Engineer: The target is a DUF433 domain-containing protein from Phaeodactylibacter sp.: MVNTLDSRIVVDENITSGKARIADTRITVKAIAIRHELLGHSAEEIASDYGLSLADIYTALAYYYTYKGEIEASIKEEEVLVQKLKKEIPSKLK

The starting antibody Fv, numbered sequentially along each chain, is: VH: QVQLVESGGGLVKPGGSLRLSCVSSGFTFSKSAMSWVRQAPGGGLEWVANIAKNSNYAYYVDSVKGRFTSSRDNTKNSLFLQLNSLRAEDTGIYYCTRGPTYLENWGQGTLVTVSS VL: DVVLTQSPLSLPVILGQPASISCRSSQSPDDDDGFRYFNWFQQRPGQSPRRLIYKISNRASGVPERFSGSGSGTDFTLEISRVEAEDVGIYYCMQANLLTITFGQGTKVEIK

A model of the two together, with the target as the first chain:
């Protein structure tokens, strides 16, 4: 077993409000997931823009798919705070 | 070559509705997030909406929230903007654009006029 | 709420001379989510906007070398080293955040 215990994804309740992030950075899994999945950026472009390795980006995306229910709720929570009285999903808003 | 062609603009009275369309070609539409940007007559650019590649998620400027809804049909390379409860201040040219981060490509725009 | 402030709003220029447009963001770099991108757009009279500069200093495809972008933090600049007649139009700075986009007010460039 090599390097599986040295995950580049860290969670600290006192940093980025406990959001999962790349170790030694403030770059969250949420930001990487939004860029890749919602904005259509390639892993290579994301890695270049953040000064991270492709391994970091794919590790963040793997974490995202593992825990995406929690991460997607966090994305919608920011939106829901604005839209809570409407009880709507953004792509289905009236 | 990337092309974005908007349509569906027109003259409408306040409180009315319009549905704008944008047909794309020259890139993989289903892998691209898209944006809507508008420009009032003689005015500047104002961002209106971002929509994710899978249409499950869209974000809007505050002035249009609850009135405008963006959607897409990836099988037809088409982007839509439903404009409801239109106001005079919504008058302008509406552009569809590719890639919210950089706005790589712009259509020619479609004119929406809201007037009594 | 991010605001981009362009200066000047009106820029009369002389052909062959340099021109410079400034853009200031109200958002501190310390307040972003690791996602703040700055771009410049040109809108010639009667045309749609086109991308000129992306990621502060990268020229878009087909953009002449006389255009350059620079800046950091909250202060960004578009420079035209030698103004040509086709450079007349309105120039917009733009900031992309993770979910939202903000434009500056525009700078109208006219030949004297």
């Amino acid at each position: 077993m090599v390097n599986t215990l040295d995950s580049r994804i860290v969670v600290d309740e006192n940093i980025t409000s406990g959001k999962a992030r790349i170790a030694d950075t403030r770059i969250t899994v949420k930001a990487i997931a939004i860029r890749h999945e919602l904005l259509g950026h390639s892993a290579e472009e994301i890695a270049s823009d953040y000064g991270l390795s492709l391994a970091d980006i794919y590790t963040a995306l793997a974490y995202y798919y593992t825990y995406k229910g929690e991460i997607e709720a966090s994305i919608k929570e920011e939106e829901v705070l604005v839209q809570k009285l409407k009880k709507e999903i953004p792509s289905k808003l009236k | 070559q990337v092309q974005l062609v908007e349509s569906g603009g027109g003259l409408v009275k306040p409180g009315g509705s319009l549905r704008l369309s944008c047909v794309s070609s020259g890139f993989t539409f289903s892998k691209s997030a898209m944006s809507w940007v508008r420009q009032a007559p003689g005015g500047g650019l104002e961002w209106v909406a971002n929509i994710a590649k899978n249409s499950n998620y869209a974000y809007y400027v505050d002035s249009v929230k609850g009135r405008f809804t963006s959607s897409r049909d990836n099988t037809k390379n088409s982007l839509f903007l439903q404009l409801n409860s239109l106001r005079a201040e919504d008058t302008g040219i509406y552009y569809c654009t590719r890639g919210p981060t950089y706005l790589e490509n712009w259509g020619q725009g479609t004119l929406v006029t809201v007037s009594s | 709420d991010v605001v981009l402030t362009q200066s000047p709003l009106s820029l009369p220029v002389i052909l062959g001379q340099p021109a410079s447009i400034s853009c200031r963001s109200s958002q501190s770099p310390d307040d972003d989510d690791g996602f703040r991108y700055f771009n410049w757009f040109q809108q010639r009279p009667g045309q749609s906007p086109r991308r000129l500069i992306y990621k502060i200093s990268n020229r878009a495809s087909g953009v002449p070398e006389r255009f350059s972008g620079s800046g950091s933090g909250t202060d960004f600049t578009l420079e035209i080293s030698r103004v040509e007649a086709e450079d007349v139009g309105i120039y917009y700075c733009m900031q992309a955040n993770l979910l939202t986009i903000t434009f500056g007010q525009g700078t109208k460039v006219e030949i004297k």

Analyst: The structures and binding effects described here may be plausible, but all are computed rather than measured.

Engineer: How would you characterise the binding outcome of heavy-chain Y57->F?

Analyst: Predicted binding improves, so this variant becomes the parent. In CDR-H2, the tyrosine rests against target L38 and I75. Phenylalanine keeps L38 and trades I75 for E72 and K76. Without its hydroxyl, the ring may settle more easily against the nonpolar parts of these helical side chains.

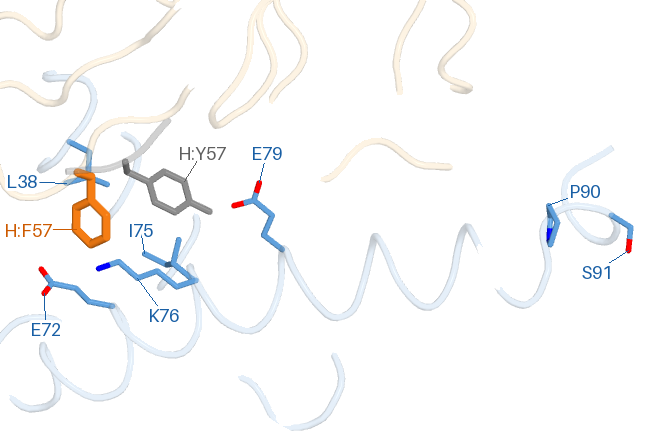
Heavy-chain Y57->F, with the old side chain in gray, the new in orange, and target residues including L38, E72, I75 and K76 in blue. The close-ups each come from a single predicted structure, whose polar contacts are dashed; only those that persist from model to model count as bonds in the text.

Engineer: In what direction, if any, would light-chain N58->K + L99->Y move binding?

Analyst: Upward, in the prediction, and both mutations carry forward. Position 58 in CDR-L2 has no lasting target contact either way. In CDR-L3, L99 grazes target I34 and I75, while the larger tyrosine also brushes L38 and E79. The pose shifts: heavy-chain K53 gains a salt bridge to target E37 and moves a backbone hydrogen bond there from L38, and heavy-chain N56 bonds to target E72. This variant alone cannot divide the credit between the mutations.

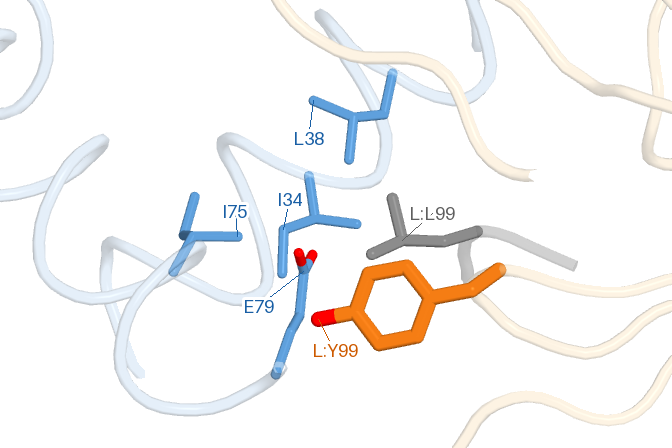
Light-chain L99->Y with target I34, L38, I75 and E79.

Engineer: Does heavy-chain T101->R show enhanced affinity over the parent?

Analyst: No, predicted affinity is greatly diminished. This CDR-H3 threonine lies against H41 in a target loop and hydrogen-bonds to it. With arginine, the binder cannot be placed reliably, so the new contacts are unknown. The long, charged side chain may simply not fit.

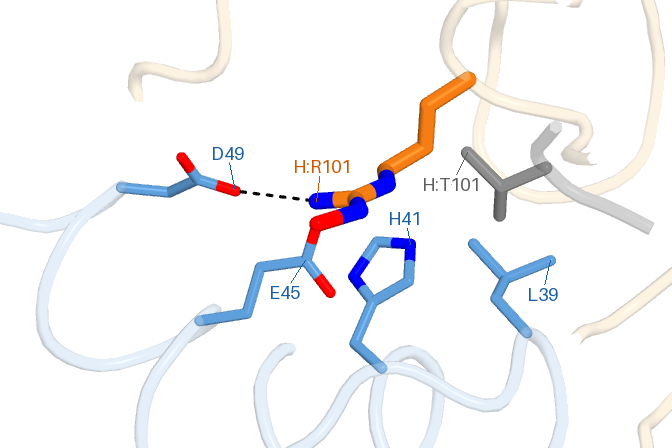
Heavy-chain T101->R with target L39, H41, E45 and D49.

Engineer: Would you expect heavy-chain K53->N to destabilise the complex?

Analyst: Yes, it is likely to be strongly destabilised. In CDR-H2, K53 forms a salt bridge with target E37, bonds to the backbone at H36 and E37, and contacts G40. Asparagine only skims E37, L38 and G40, probably lacking the necessary reach and charge. The pose shifts, and heavy-chain N56 and Y102 lose their hydrogen bonds to target E72 and E45.

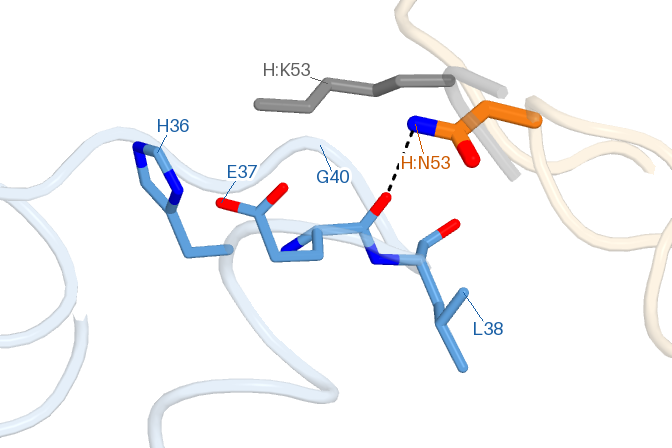
Heavy-chain K53->N with target H36, E37, L38 and G40.

Engineer: Is heavy-chain N54->Q + F57->Y an upgrade?

Analyst: No, it is a large predicted downgrade. In CDR-H2, N54 lightly touches target E37 and K68, whereas glutamine finds no steady partner. Of the four target residues against F57, now L38, E72, I75 and K76, tyrosine keeps only L38. The shifted pose gains a salt bridge from heavy-chain D62 to target K86 but loses the one from heavy-chain K53 to target E37. Either mutation could contribute.

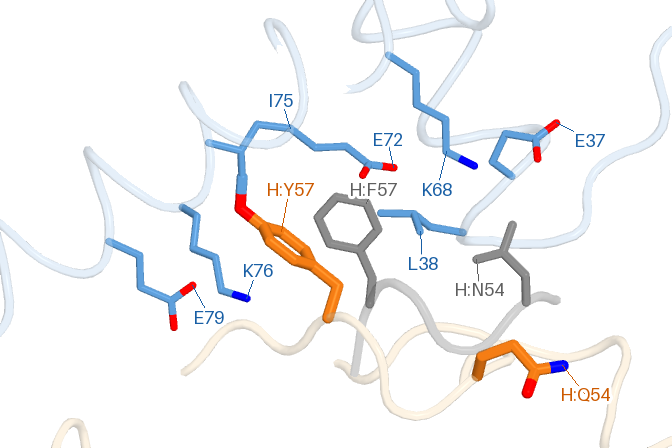
Heavy-chain N54->Q + F57->Y with target residues including E37, L38, K68, E72, I75 and K76.

Engineer: What would you anticipate from heavy-chain T101->N?

Analyst: A steep decline in predicted binding. Threonine's hold on target H41 gives way to a complex with no dependable arrangement. Asparagine can also form hydrogen bonds, so polarity alone seems insufficient here.

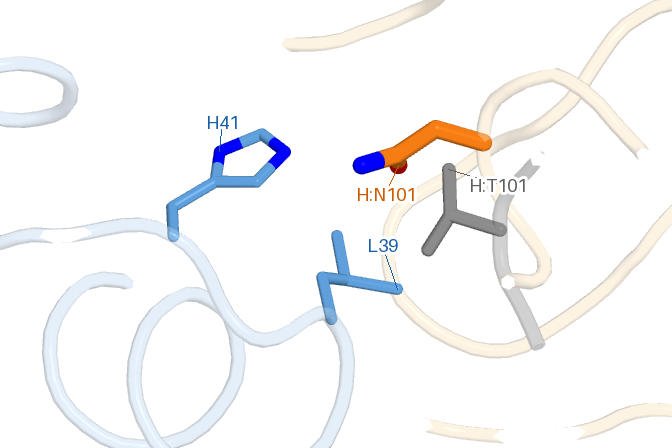
Heavy-chain T101->N with target L39 and H41.

Engineer: Characterise the outcome of heavy-chain N56->D + light-chain Y37->F.

Analyst: Modelled binding is impaired. In CDR-H2, aspartate loses asparagine's hydrogen bond to target E72, perhaps because the two acids repel. In CDR-L1, Y37 contacts target H41 and bonds to D49, while phenylalanine, lacking the hydroxyl, leans on R35 instead. The pose also shifts, and heavy-chain K53 loses its grip on target E37. The two mutations' effects cannot be separated.

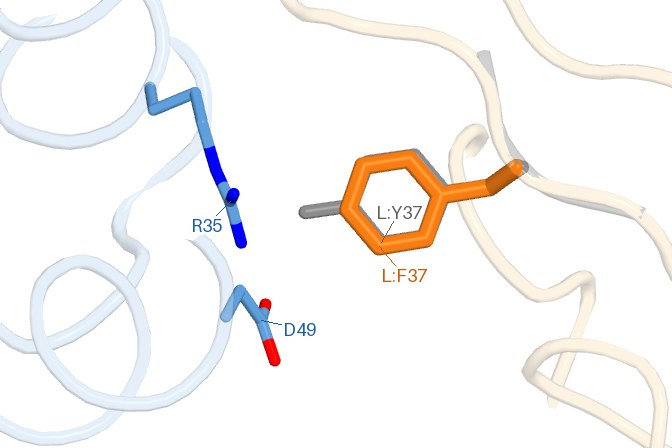
Light-chain Y37->F with target R35 and D49, the old binder overlaid on the new pose.

Engineer: Which way, if any, would heavy-chain T101->I move binding?

Analyst: Sharply downward, by prediction. Isoleucine branches like threonine but is larger and has no hydroxyl to offer target H41, and no trustworthy pose emerges. Taken with arginine and asparagine, this suggests the site needs a compact shape and a well-placed hydrogen bond together.

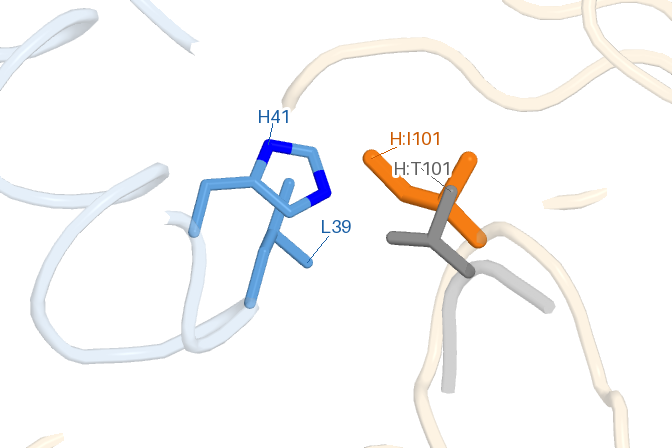
Heavy-chain T101->I with target L39 and H41.

Engineer: Does heavy-chain A52->I enhance affinity over the parent?

Analyst: No, computed affinity is much diminished. This CDR-H2 alanine sits against target L38. Isoleucine leaves the binding mode uncertain. A reasonable inference is that there is little room for extra bulk, even when it is hydrophobic.

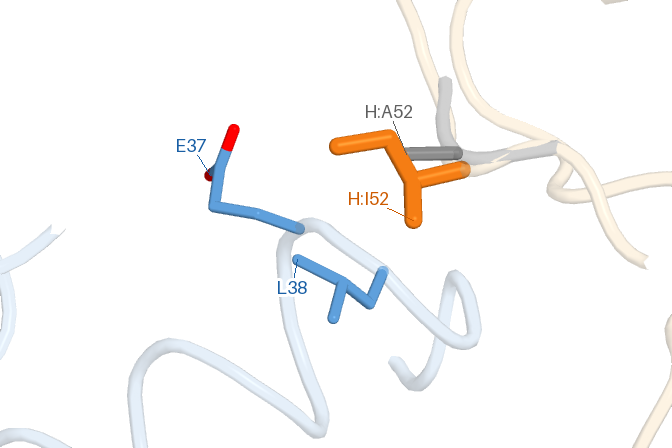
Heavy-chain A52->I overlaid on the parent's pose, with target E37 and L38.

Engineer: Would you expect heavy-chain Y59->K to destabilise the complex?

Analyst: Yes, severe destabilisation is expected. The CDR-H2 tyrosine spans target L38 and E79 and hydrogen-bonds to the latter. Lysine could in principle pair with that glutamate, yet it holds no stable contact, and the salt bridge from heavy-chain K53 to target E37 also goes. The ring's broad surface appears more useful here than a complementary charge.

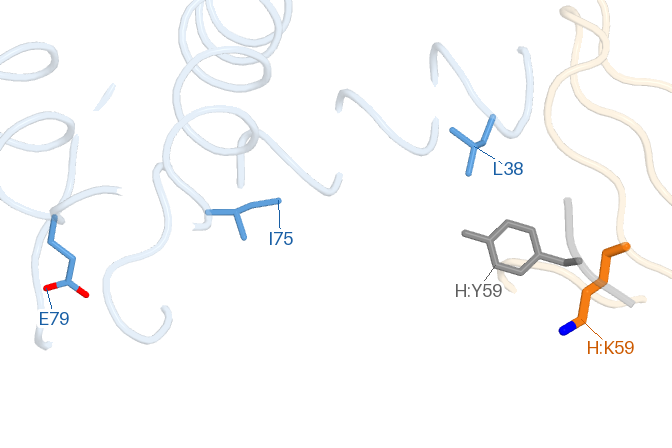
Heavy-chain Y59->K with target L38, I75 and E79.

Engineer: Is light-chain Y99->L an upgrade?

Analyst: No, it is predicted to be a major downgrade. Tyrosine brushes target I34, L38, I75 and E79, while leucine settles against I34 alone. Elsewhere, heavy-chain K53 loses its bond to the target H36 backbone, and light-chain G34 its bond to target R35. Because light-chain K58 remains, this isolates the value of Y99. Its own contacts are faint, so it may act by steadying the overall pose.

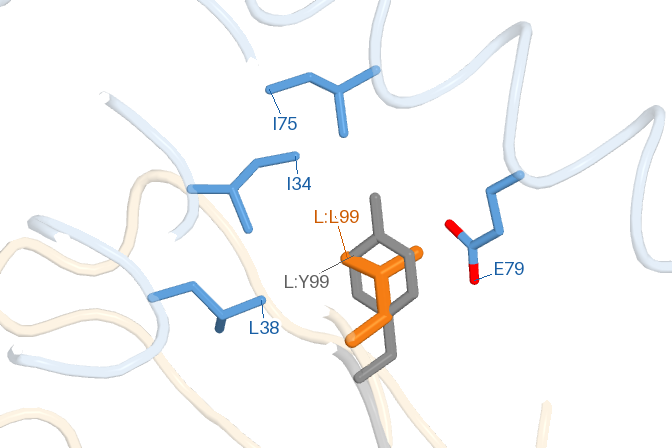
Light-chain Y99->L with target I34, L38, I75 and E79.

Engineer: What outcome would you anticipate for heavy-chain F57->Y alone?

Analyst: A large decline in modelled binding. Tyrosine retains target L38, E72 and I75 but loses K76, and heavy-chain K53 again loses its salt bridge to target E37. The added hydroxyl is therefore costly even without heavy-chain N54->Q, possibly because it changes how CDR-H2 sits.

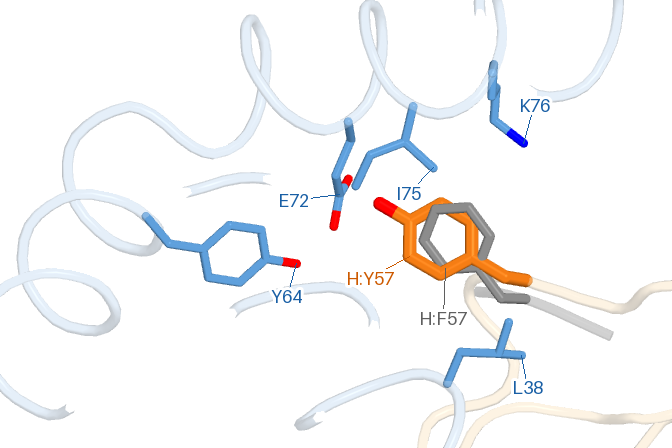
Heavy-chain F57->Y with target L38, Y64, E72, I75 and K76.

Engineer: How would you characterise light-chain L98->I?

Analyst: Binding is predicted to improve, and this variant becomes the parent. In CDR-L3, leucine only grazes target I34, R35 and L39, whereas isoleucine nestles against I34. Branching nearer the backbone may suit that hydrophobic helix surface. Light-chain Y37 gains contact with target L39, and heavy-chain K53 gains packing against target H36, though it gives up G40 and the backbone bond to E37.

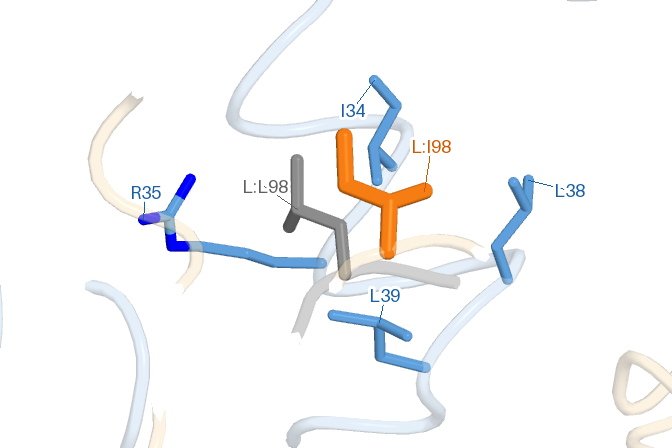
Light-chain L98->I with target I34, R35, L38 and L39.

Engineer: In what direction, if any, would light-chain I101->V move binding?

Analyst: Predicted binding stays about where it is, and the parent is kept. Neither side chain at this CDR-L3 position steadily engages the target, which probably explains why trimming one carbon matters little.

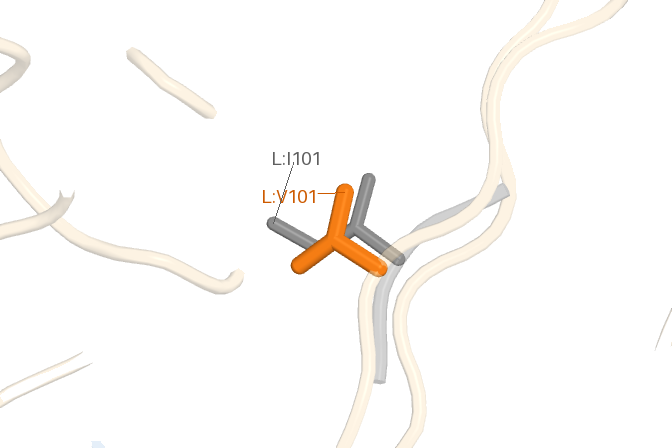
Light-chain I101->V, with no target residue near enough to draw.

Engineer: Does heavy-chain K31->S show enhanced affinity over the parent?

Analyst: No, computed affinity is comparable, so K31 stays. At this CDR-H1 position, both residues only skim target G40. Heavy-chain K53 loses its hydrogen bond to the target H36 backbone without evident cost, suggesting that this bond alone is not decisive.

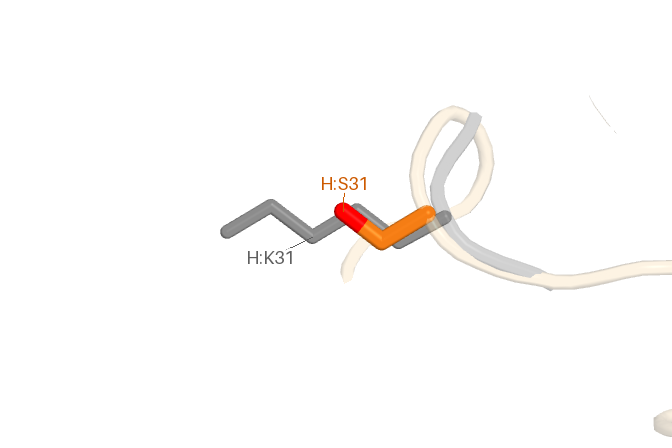
Heavy-chain K31->S, with no target residue near enough to draw.

Engineer: Which design is best overall?

Analyst: The one carrying heavy-chain Y57->F and light-chain N58->K + L98->I + L99->Y. It has a confidently modelled interface and is predicted to bind far better than the start. Its sequence is: VH: QVQLVESGGGLVKPGGSLRLSCVSSGFTFSKSAMSWVRQAPGGGLEWVANIAKNSNFAYYVDSVKGRFTSSRDNTKNSLFLQLNSLRAEDTGIYYCTRGPTYLENWGQGTLVTVSS VL: DVVLTQSPLSLPVILGQPASISCRSSQSPDDDDGFRYFNWFQQRPGQSPRRLIYKISKRASGVPERFSGSGSGTDFTLEISRVEAEDVGIYYCMQANIYTITFGQGTKVEIK

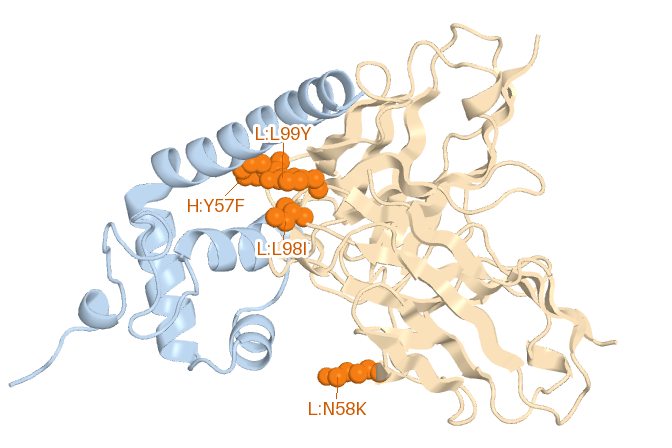
The whole final complex, with the target in pale blue, the binder in pale orange, and side chains that differ from the start as orange spheres.

Engineer: What does this target want from a binder?

Analyst: The predictions favor closely fitted nonpolar side chains over target I34, L38 and L39. Heavy-chain A52, F57 and Y59 surround target L38, with F57 extending to E72, I75 and K76. Heavy-chain A33 and P100 and light-chain F35 and Y37 cover target L39. Branched light-chain I98 meets target I34, and two tyrosines, heavy-chain Y59 and light-chain Y99, lie against target E79.

Around that patch, they favor positive or hydrogen-bonding partners. Heavy-chain K53 pairs with target E37, and compact heavy-chain T101 with target H41. Heavy-chain N56 and Y102 and light-chain K55 meet target E72, E45 and D49 respectively, though no variant isolates their contributions.

On the heavy chain, the predictions argue against bulk at 52, a short neutral residue at 53, a ring hydroxyl at 57, lysine at 59 and larger replacements for T101. They also disfavor leucine at light-chain 99, and heavy-chain D56 combined with light-chain F37. Light-chain 101 and heavy-chain 31 tolerate the smaller residues tried, with no predicted gain.